# Designing a minibinder for prophage minor tail protein Z

The target is prophage minor tail protein Z from Bacillota, and the sequence used here may be a single domain of it. Its binding site spreads over strands, loops and short helical stretches, mixing hydrophobic patches with arginines and lysines.

Target sequence: MITIDSIKFEEVERELGEYKAKAPIALSRALNRAAAKAKTNASRKAREQYNIKAKDINSTINITKANKSSLRAVLRSTGERIPLIKFKVNPSNPRPKKPPKVLRVEVKRGGLKELIGGFVADINGNKVFKRTSKARLPIQQLFGPAVPQMLGTSSIKEFIENEASKVFDQRLDHEIKRIMGGNS

The 68-residue starting binder meets this site with an N-terminal loop and three helices.

Starting binder: QRPGRPPPLIETEDEARRGRRRRRLTKEEAEKTMKKVEKLMEEADEDQEDYLENLRYLMEYIKEMAEN

Co-folded model of the target and the binder:
Amino acid sequence: MITIDSIKFEEVERELGEYKAKAPIALSRALNRAAAKAKTNASRKAREQYNIKAKDINSTINITKANKSSLRAVLRSTGERIPLIKFKVNPSNPRPKKPPKVLRVEVKRGGLKELIGGFVADINGNKVFKRTSKARLPIQQLFGPAVPQMLGTSSIKEFIENEASKVFDQRLDHEIKRIMGGNS
Amino acid sequence: QRPGRPPPLIETEDEARRGRRRRRLTKEEAEKTMKKVEKLMEEADEDQEDYLENLRYLMEYIKEMAEN
Repeated sequence: MITIDSIKFEEVERELGEYKAKAPIALSRALNRAAAKAKTNASRKAREQYNIKAKDINSTINITKANKSSLRAVLRSTGERIPLIKFKVNPSNPRPKKPPKVLRVEVKRGGLKELIGGFVADINGNKVFKRTSKARLPIQQLFGPAVPQMLGTSSIKEFIENEASKVFDQRLDHEIKRIMGGNS
Repeated sequence: QRPGRPPPLIETEDEARRGRRRRRLTKEEAEKTMKKVEKLMEEADEDQEDYLENLRYLMEYIKEMAEN
């Protein structure tokens, strides 16, 4: 979860002067623009580090928009952990004629791993399974990280937050100048 | 000492569920999928012991995932 809120309310009111009644709408517009850019940048940055399609990231990221009273935009993922098959898996299809003894999986770029006992099967779409020795079921489906995990690493999180702050400041300046310049 | 050990990149279904309700297959979905697995078992060579064992385990998995 990434929360974008404003500590600048009084500063914006002072800068707007006689137009200070427009501070909440200017702030909410800037916050919402920053949230939209954060989502775009989150997807782009995550895909630089993780072998996953943009569609599988974007569908799990929700924005709760700021309004004039809340003055807070929230970027939140509602997705569960993503099925391992959505990452780089080799082979990614069932191979009944030549079943591999191991699967090669690369969730993060450069992090190739071999899954001993892993296999792909089509159970309403391709899925990665692994044998387990202790579970009530002898196999279980495998999952990669959830999008919040991808966005919550220190490098990605810092990037998203820094870029959102830049976009907020830029958009806020634009909104203030529009309000002030439109009356001169 | 700080909490914050990163969660593993790869988890099993049980670990990923974290107490959430398991998604179920309809009876029709389960029957269709079981027929596919049965056909694969019939077509497999006898020397594919690991593969055949995986298919047997898939049959059990599908039955467990089927709606009660």

Every structure and outcome here is computed rather than measured, with effects on binding judged from the interfaces of predicted complexes. Each mutant is built on the best design so far and compared with it.

1. The first mutant is p.Ile10Val/p.Arg20His/p.Thr33Leu/p.Tyr61Gln. The binder's loop residues Ile10 and Arg20 meet the target's Leu84, Val107 and Leu142 patch and its Glu80, respectively. In the binder's helices, Thr33 touches target Ile123, and Tyr61 target Phe129 and Ile139. From what the model says, the set likely diminishes binding greatly, so it is dropped. No reliable pose emerges, leaving no way to single out a substitution.

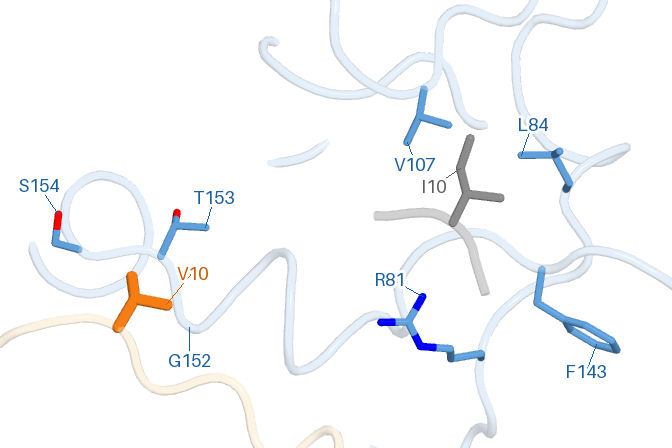
The p.Ile10Val site overlaid on the earlier pose, with the old side chain gray, the new one orange and target residues, including Leu84 and Val107, blue. In every panel, a dashed line is a polar contact in that particular model; the discussion ignores those that don't recur across predictions.

2. Next, p.Glu11Asp shortens a binder loop residue that forms a salt bridge with target Arg81 and a backbone hydrogen bond with target Phe143. Applied to the starting design, it is predicted to disfavor binding strongly and is discarded. The binder shifts, and its Asp11 pairs with target Arg76. Aspartate may be too short to hold the original arrangement, despite having the same charge.

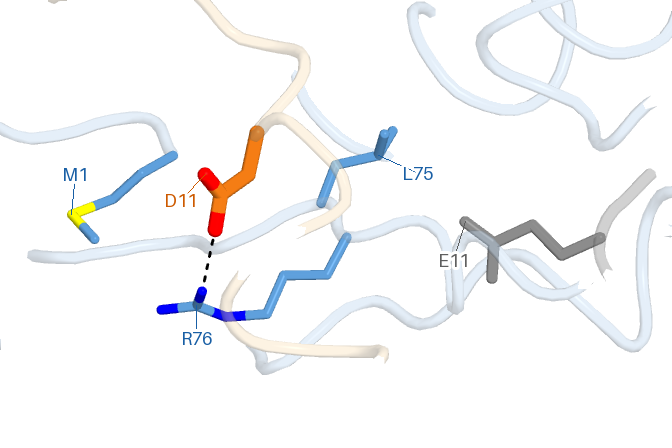
The p.Glu11Asp site near target Leu75 and Arg76, with the old binder overlaid on the new pose.

3. The substitution p.Leu9His alters a binder loop residue that rests on target Lys108 and hydrogen-bonds through its backbone to target Arg81. Against the starting design, predicted binding comes out far worse, and leucine stays. The mutant cannot be placed with confidence, so contacts offer no explanation.

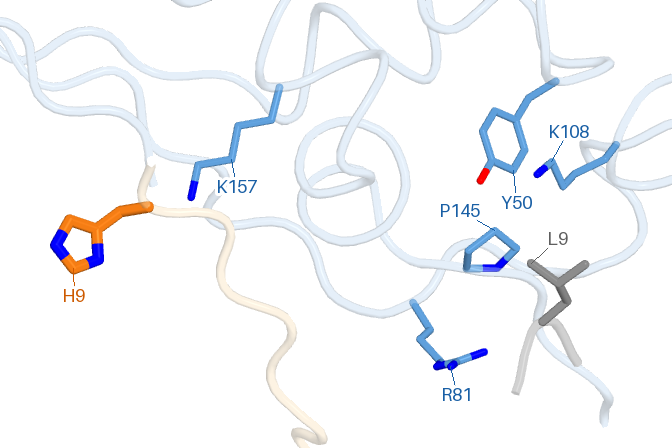
The p.Leu9His site overlaid on the earlier pose, near target Arg81 and Lys108.

4. In p.Arg5Glu/p.Leu9Glu/p.Glu11Tyr/p.Gln48Ser, all the positions lie in binder loops. Arg5 has no stable partner, while Leu9, Glu11 and Gln48 contact the target at Lys108, Arg81 and Pro96, respectively. The short version: predicted binding is better, and this becomes the best design so far. Binder Tyr11 keeps the backbone bond to target Phe143, lies against Arg81 and the Phe143 to Pro145 stretch, and hydrogen-bonds to Gln149. Binder Glu9 pairs with target Lys113, Ser48 touches target Pro99, and Gly4 gains a backbone bond to target Ser154. Together, the substitutions probably anchor the N-terminal loop more fully.

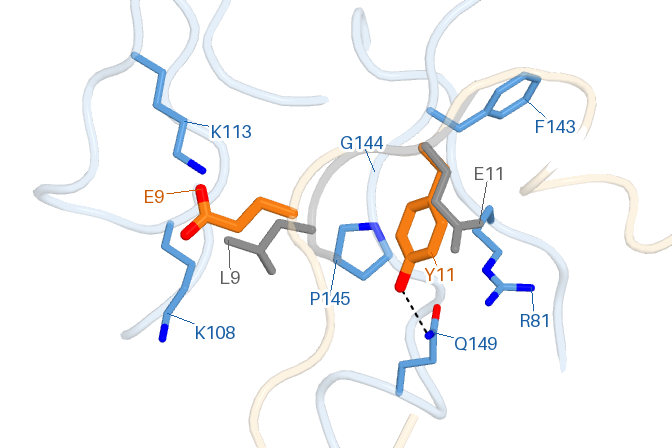
The p.Glu11Tyr and p.Leu9Glu sites, with target Arg81, Lys113, Phe143 and Gln149.

5. Now comes p.Glu5Leu/p.Pro7Ala/p.Arg20Phe/p.Tyr61Pro. In the binder's loops, Glu5 grazes target Thr153, Pro7 sits on target Pro145 and Gln149, and Arg20 pairs with target Glu80; in its third helix, Tyr61 covers target Phe129 and Ile139. Introduced into this binder, the set is a large setback for predicted binding and is dropped. None of the new residues holds a lasting contact. Proline may also distort the helix, though its effect is not isolated.

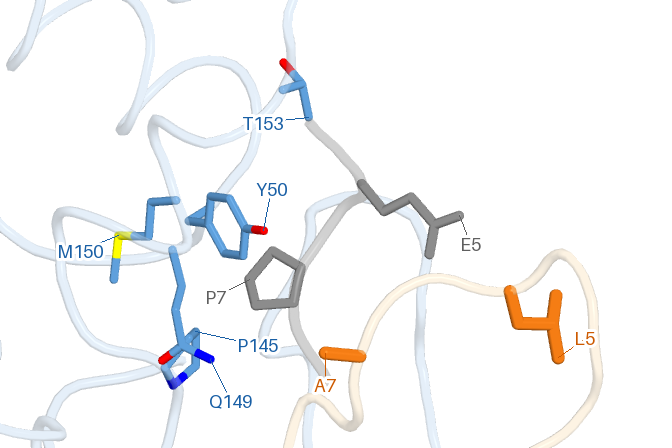
The p.Pro7Ala and p.Glu5Leu sites, with target Pro145, Gln149 and Thr153.

6. The next mutant is p.Gln1Glu/p.Gly4Thr/p.Leu25Tyr/p.Lys36Tyr. The binder's Gln1 and Gly4 hydrogen-bond to target Gln149 and Ser154, respectively, its Leu25 brushes target Ile123 and Asn124, and its second-helix Lys36 pairs with target Asp122. The model suggests the set diminishes binding, so it is not kept. The new tyrosines rest on target Ile123 and Asp122, but the N-terminal hydrogen bonds, the salt bridge and binder Pro7's packing disappear. Those losses plausibly outweigh the gains.

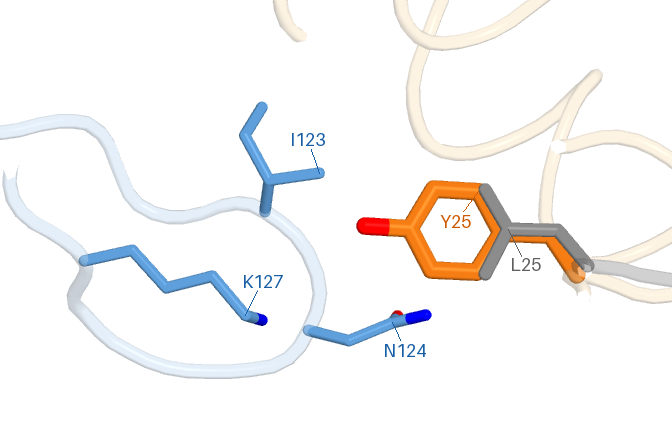
The p.Leu25Tyr site, with target Ile123 and Asn124.

7. With p.Glu64Asp, the binder's third helix gets a shorter acid where glutamate touches target Leu137. Applied to the best design so far, it is predicted to favor binding and is carried forward. Binder Asp64 keeps that contact and forms a salt bridge with target Arg136. The shorter side chain may position its charge better here, although glutamate makes the same bridge in the starting design.

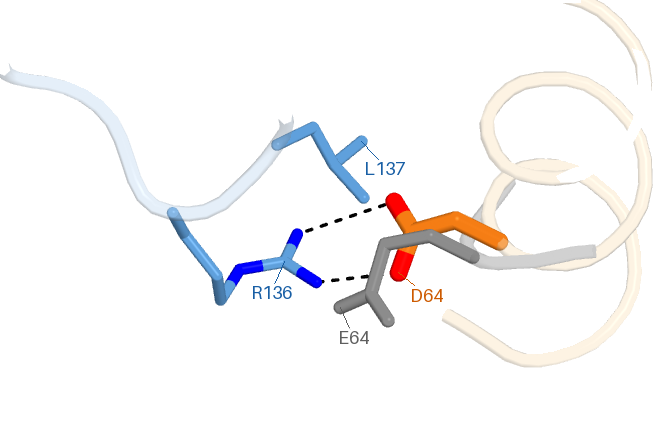
The p.Glu64Asp site, with target Arg136 and Leu137.

8. In p.Glu9Ile/p.Ile10Glu/p.Tyr11Trp/p.Asp64Tyr, the binder's outgoing acids pair with target Lys113 and Arg136, its Ile10 sits on target Leu84 and Leu142, and its Tyr11 lies along target Phe143. Compared with the best design so far, modelled binding is far worse, and the set is rejected. The pose changes, with binder Glu10 meeting target Arg76, and Trp11 reaching target Val147 and Leu151. A charge facing a hydrophobic patch could displace the loop, but so could the bulkier ring or a lost salt bridge.

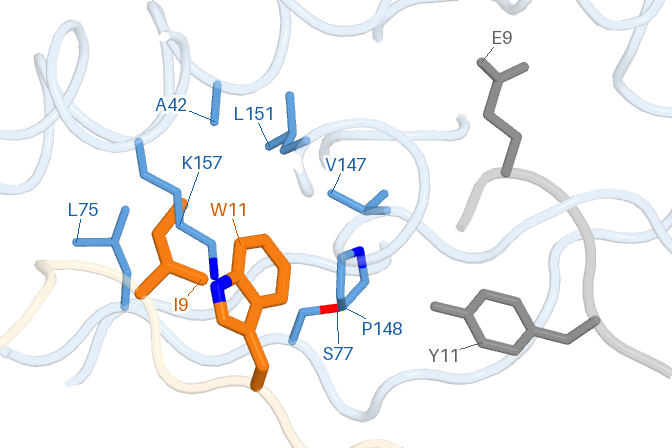
The p.Tyr11Trp and p.Glu9Ile sites near target Leu75, Val147 and Leu151, with the old binder overlaid on the new pose.

9. The substitution p.Tyr11Glu restores the binder's original residue where tyrosine spans the target's Arg81, Phe143 to Pro145, and Gln149. In short, binding is expected to be worse, so tyrosine stays. Glutamate regains the salt bridge to target Arg81 and keeps the backbone bond, but the ring's wider contacts vanish, as do binder Gly4's bonds to target Ser154. Broad packing and a hydrogen bond seem worth more here than a charge pair.

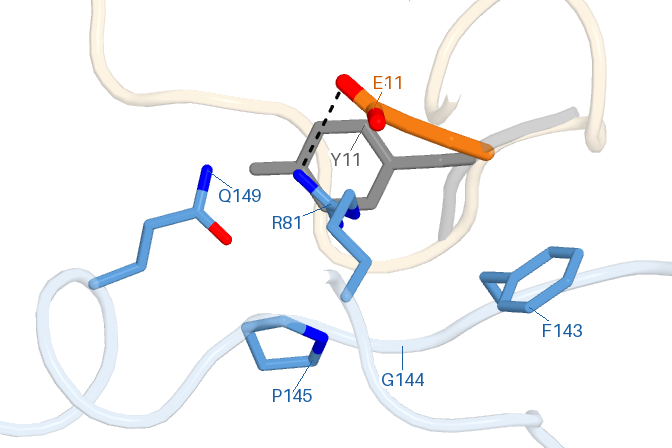
The p.Tyr11Glu site, with target Arg81, Phe143, Pro145 and Gln149.

10. In the binder's third helix, p.Tyr57Arg replaces a ring lying against the target's Arg131, Pro138 and Ile139. In this binder, it is a setback for predicted binding and is left behind. Arginine still touches the latter two residues but brings a positive charge close to target Arg131, so repulsion is a likely cause.

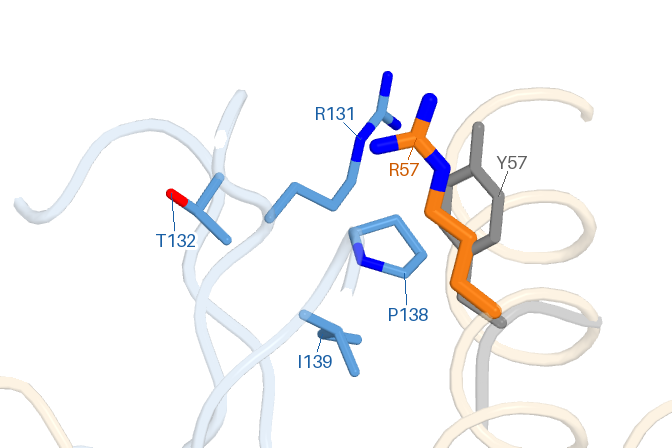
The p.Tyr57Arg site, with target Arg131, Pro138 and Ile139.

11. Next is p.Glu13Met/p.Lys36Asp/p.Asp45Phe/p.Asn54Asp. The binder's first-helix Glu13 engages target Gln140, Gln141 and Phe143, and its third-helix Asn54 meets target Phe119 and Arg131. Its Lys36 only skims target Asp122, as its Asp45 does target Pro96 and Lys97. According to the model, binding likely falls sharply, and the set is dropped. Binder Asp54 gains a salt bridge to target Arg131, but Met13 cannot make glutamate's side-chain bond to the target's Gln141 backbone, and Phe45 finds no partner. The missing bond may contribute, though no substitution is tested alone.

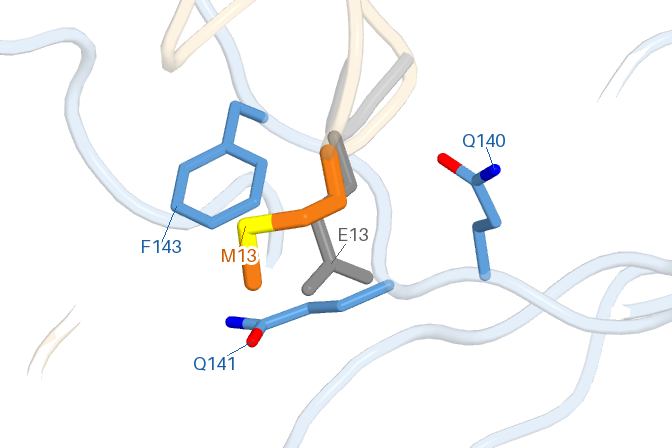
The p.Glu13Met site, with target Gln140, Gln141 and Phe143.

12. In p.Leu25Arg/p.Asp45Glu/p.Asp50Asn/p.Tyr61His, the binder's loop residues Leu25 and Asp45 hardly reach the target. Its Asp50 pairs with target Arg131, and its Tyr61 nestles among target Ile123, Phe129, Leu137 and Ile139. Applied to the best design so far, the set is predicted to disfavor binding heavily and is discarded. There is no trustworthy pose, so blaming the lost charge or the smaller, more polar ring is only a guess.

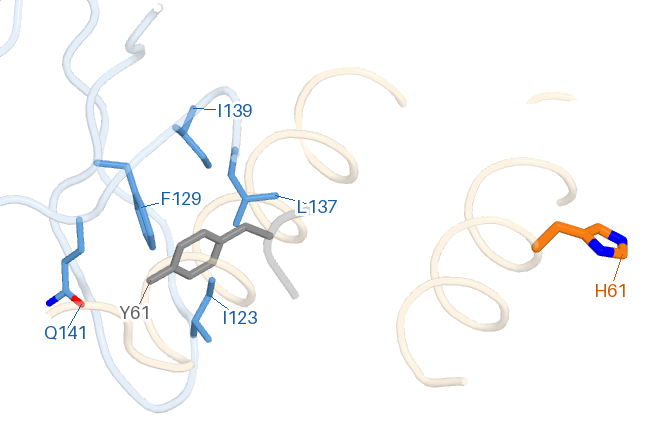
The p.Tyr61His site overlaid on the earlier pose, near target Ile123, Phe129, Leu137 and Ile139.

13. The substitution p.Tyr57Asn revisits the binder ring beside target Arg131, Pro138 and Ile139. Set against the best design so far, predicted binding is about equivalent, and tyrosine is retained. Asparagine keeps the proline and isoleucine contacts, while binder Glu60 picks up target Leu137 and Pro138. The ring therefore looks dispensable, which supports charge as the trouble with arginine here.

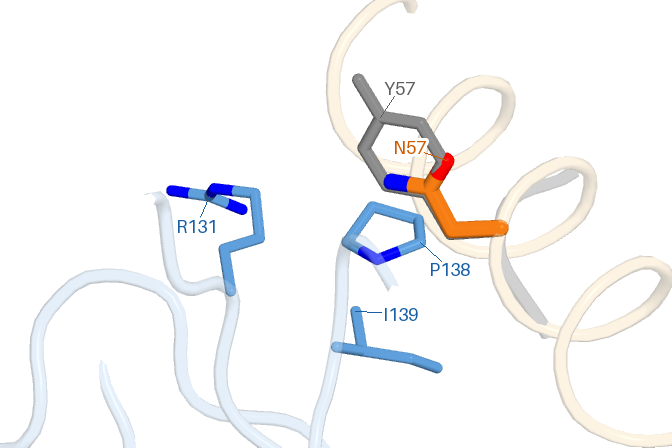
The p.Tyr57Asn site, with target Arg131, Pro138 and Ile139.

14. The mutant p.Glu9Met/p.Ile10Tyr/p.Glu13Ser/p.Asn54Leu changes binder residues that contact, in order, the target's Lys113, its Leu84 and Leu142 patch, its strand around Gln141, and its Phe119 and Arg131. The short version: predicted binding is much worse, and nothing is kept. Binder Tyr10 reaches further, to target Leu115 and Lys130, but the salt bridge to target Lys113 and the side-chain hydrogen bonds to Gln141 and Arg131 are gone. Extra packing apparently fails to replace these polar links.

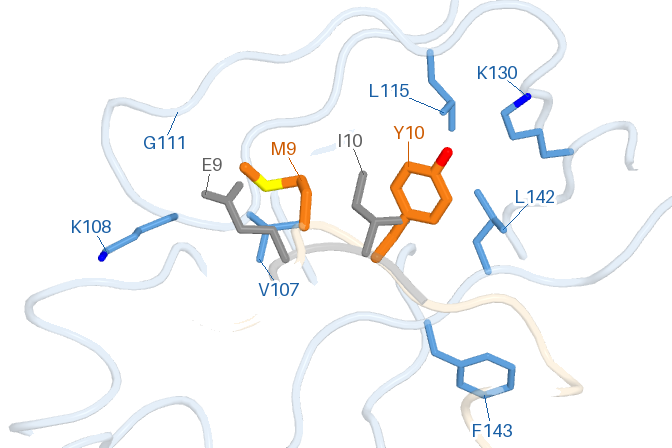
The p.Glu9Met and p.Ile10Tyr sites, with target Val107, Leu115, Lys130 and Leu142.

15. With p.Glu53Arg, the charge is reversed on a binder third-helix residue that forms a salt bridge with target Arg131. Introduced here, it is roughly neutral for predicted binding, and glutamate stays. The bridge gives way to neighboring positive charges. The contacts do not explain why this is tolerated at binder position 53 but not at 57.

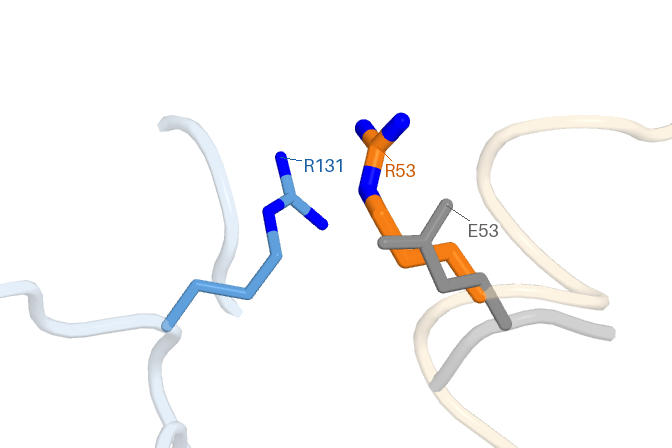
The p.Glu53Arg site, with target Arg131.

16. In p.Arg17Phe/p.Thr33Ser/p.Glu43Asp/p.Ala66Val, the binder's Arg17 and Ala66 have no regular partners, while its second-helix Thr33 and Glu43 contact target Ile123 and Lys97, respectively. From what the model says, the set likely enhances binding, and it is adopted. Binder Phe17 settles on target Phe143, Ser33 adds a hydrogen bond to the target's Asn124 backbone, and Asp43 touches target Pro96; Val66 remains free. Binder Glu29 also bonds to target Asn124. Both aromatic packing and the new hydrogen bonds may help, but their shares cannot be separated.

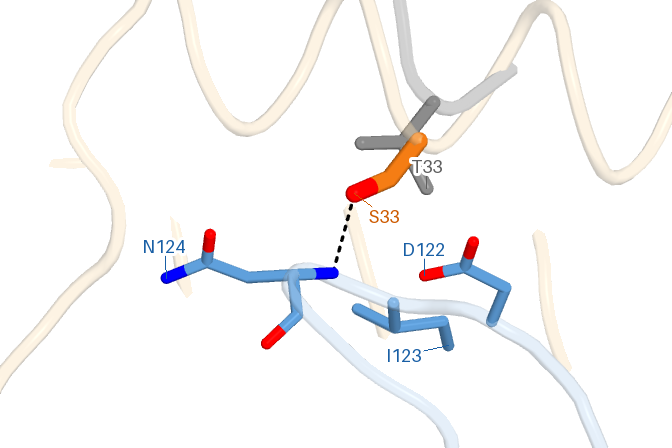
The p.Thr33Ser site, with target Asp122, Ile123 and Asn124.

Mutant 16 is the best design overall, combining the substitutions from mutants 4, 7 and 16. Its interface is modelled with confidence, and its predicted binding is far better than the starting binder's.

Final binder: QRPGEPPPEIYTEDEAFRGRRRRRLTKEEAEKSMKKVEKLMEDADEDSEDYLENLRYLMEYIKDMVEN

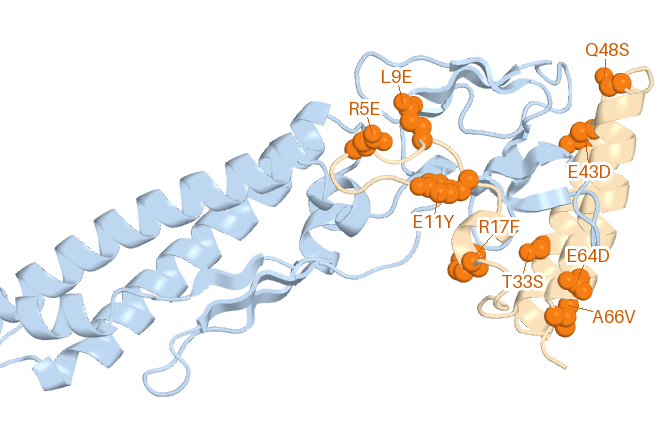
The final complex, with the target pale blue, the binder pale orange and side chains that differ from the start shown as orange spheres.

The predictions favor a binder whose N-terminal loop is well anchored. That means tyrosine at position 11 against the target's Arg81 and Phe143 to Pro145, the best-supported preference. Combined substitutions also point, less firmly, to Gly4 and Pro7 in the binder, an acid at 9 for target Lys113, isoleucine at 10 for target Leu84 and Leu142, and glutamate at 13 for the target's Gln141 backbone.

Further along the binder, the favored design has an aromatic ring at 17, a small hydrogen-bonding residue at 33, asparagine at 54 and tyrosine at 61 over target Phe129 and Ile139, though none is tested alone. Aspartate is preferred to glutamate at 64, even though its salt bridge is absent from the final model. The predictions argue against histidine at 9, acids at 11 and arginine at 57, and against giving up several established polar contacts at once for hydrophobic bulk.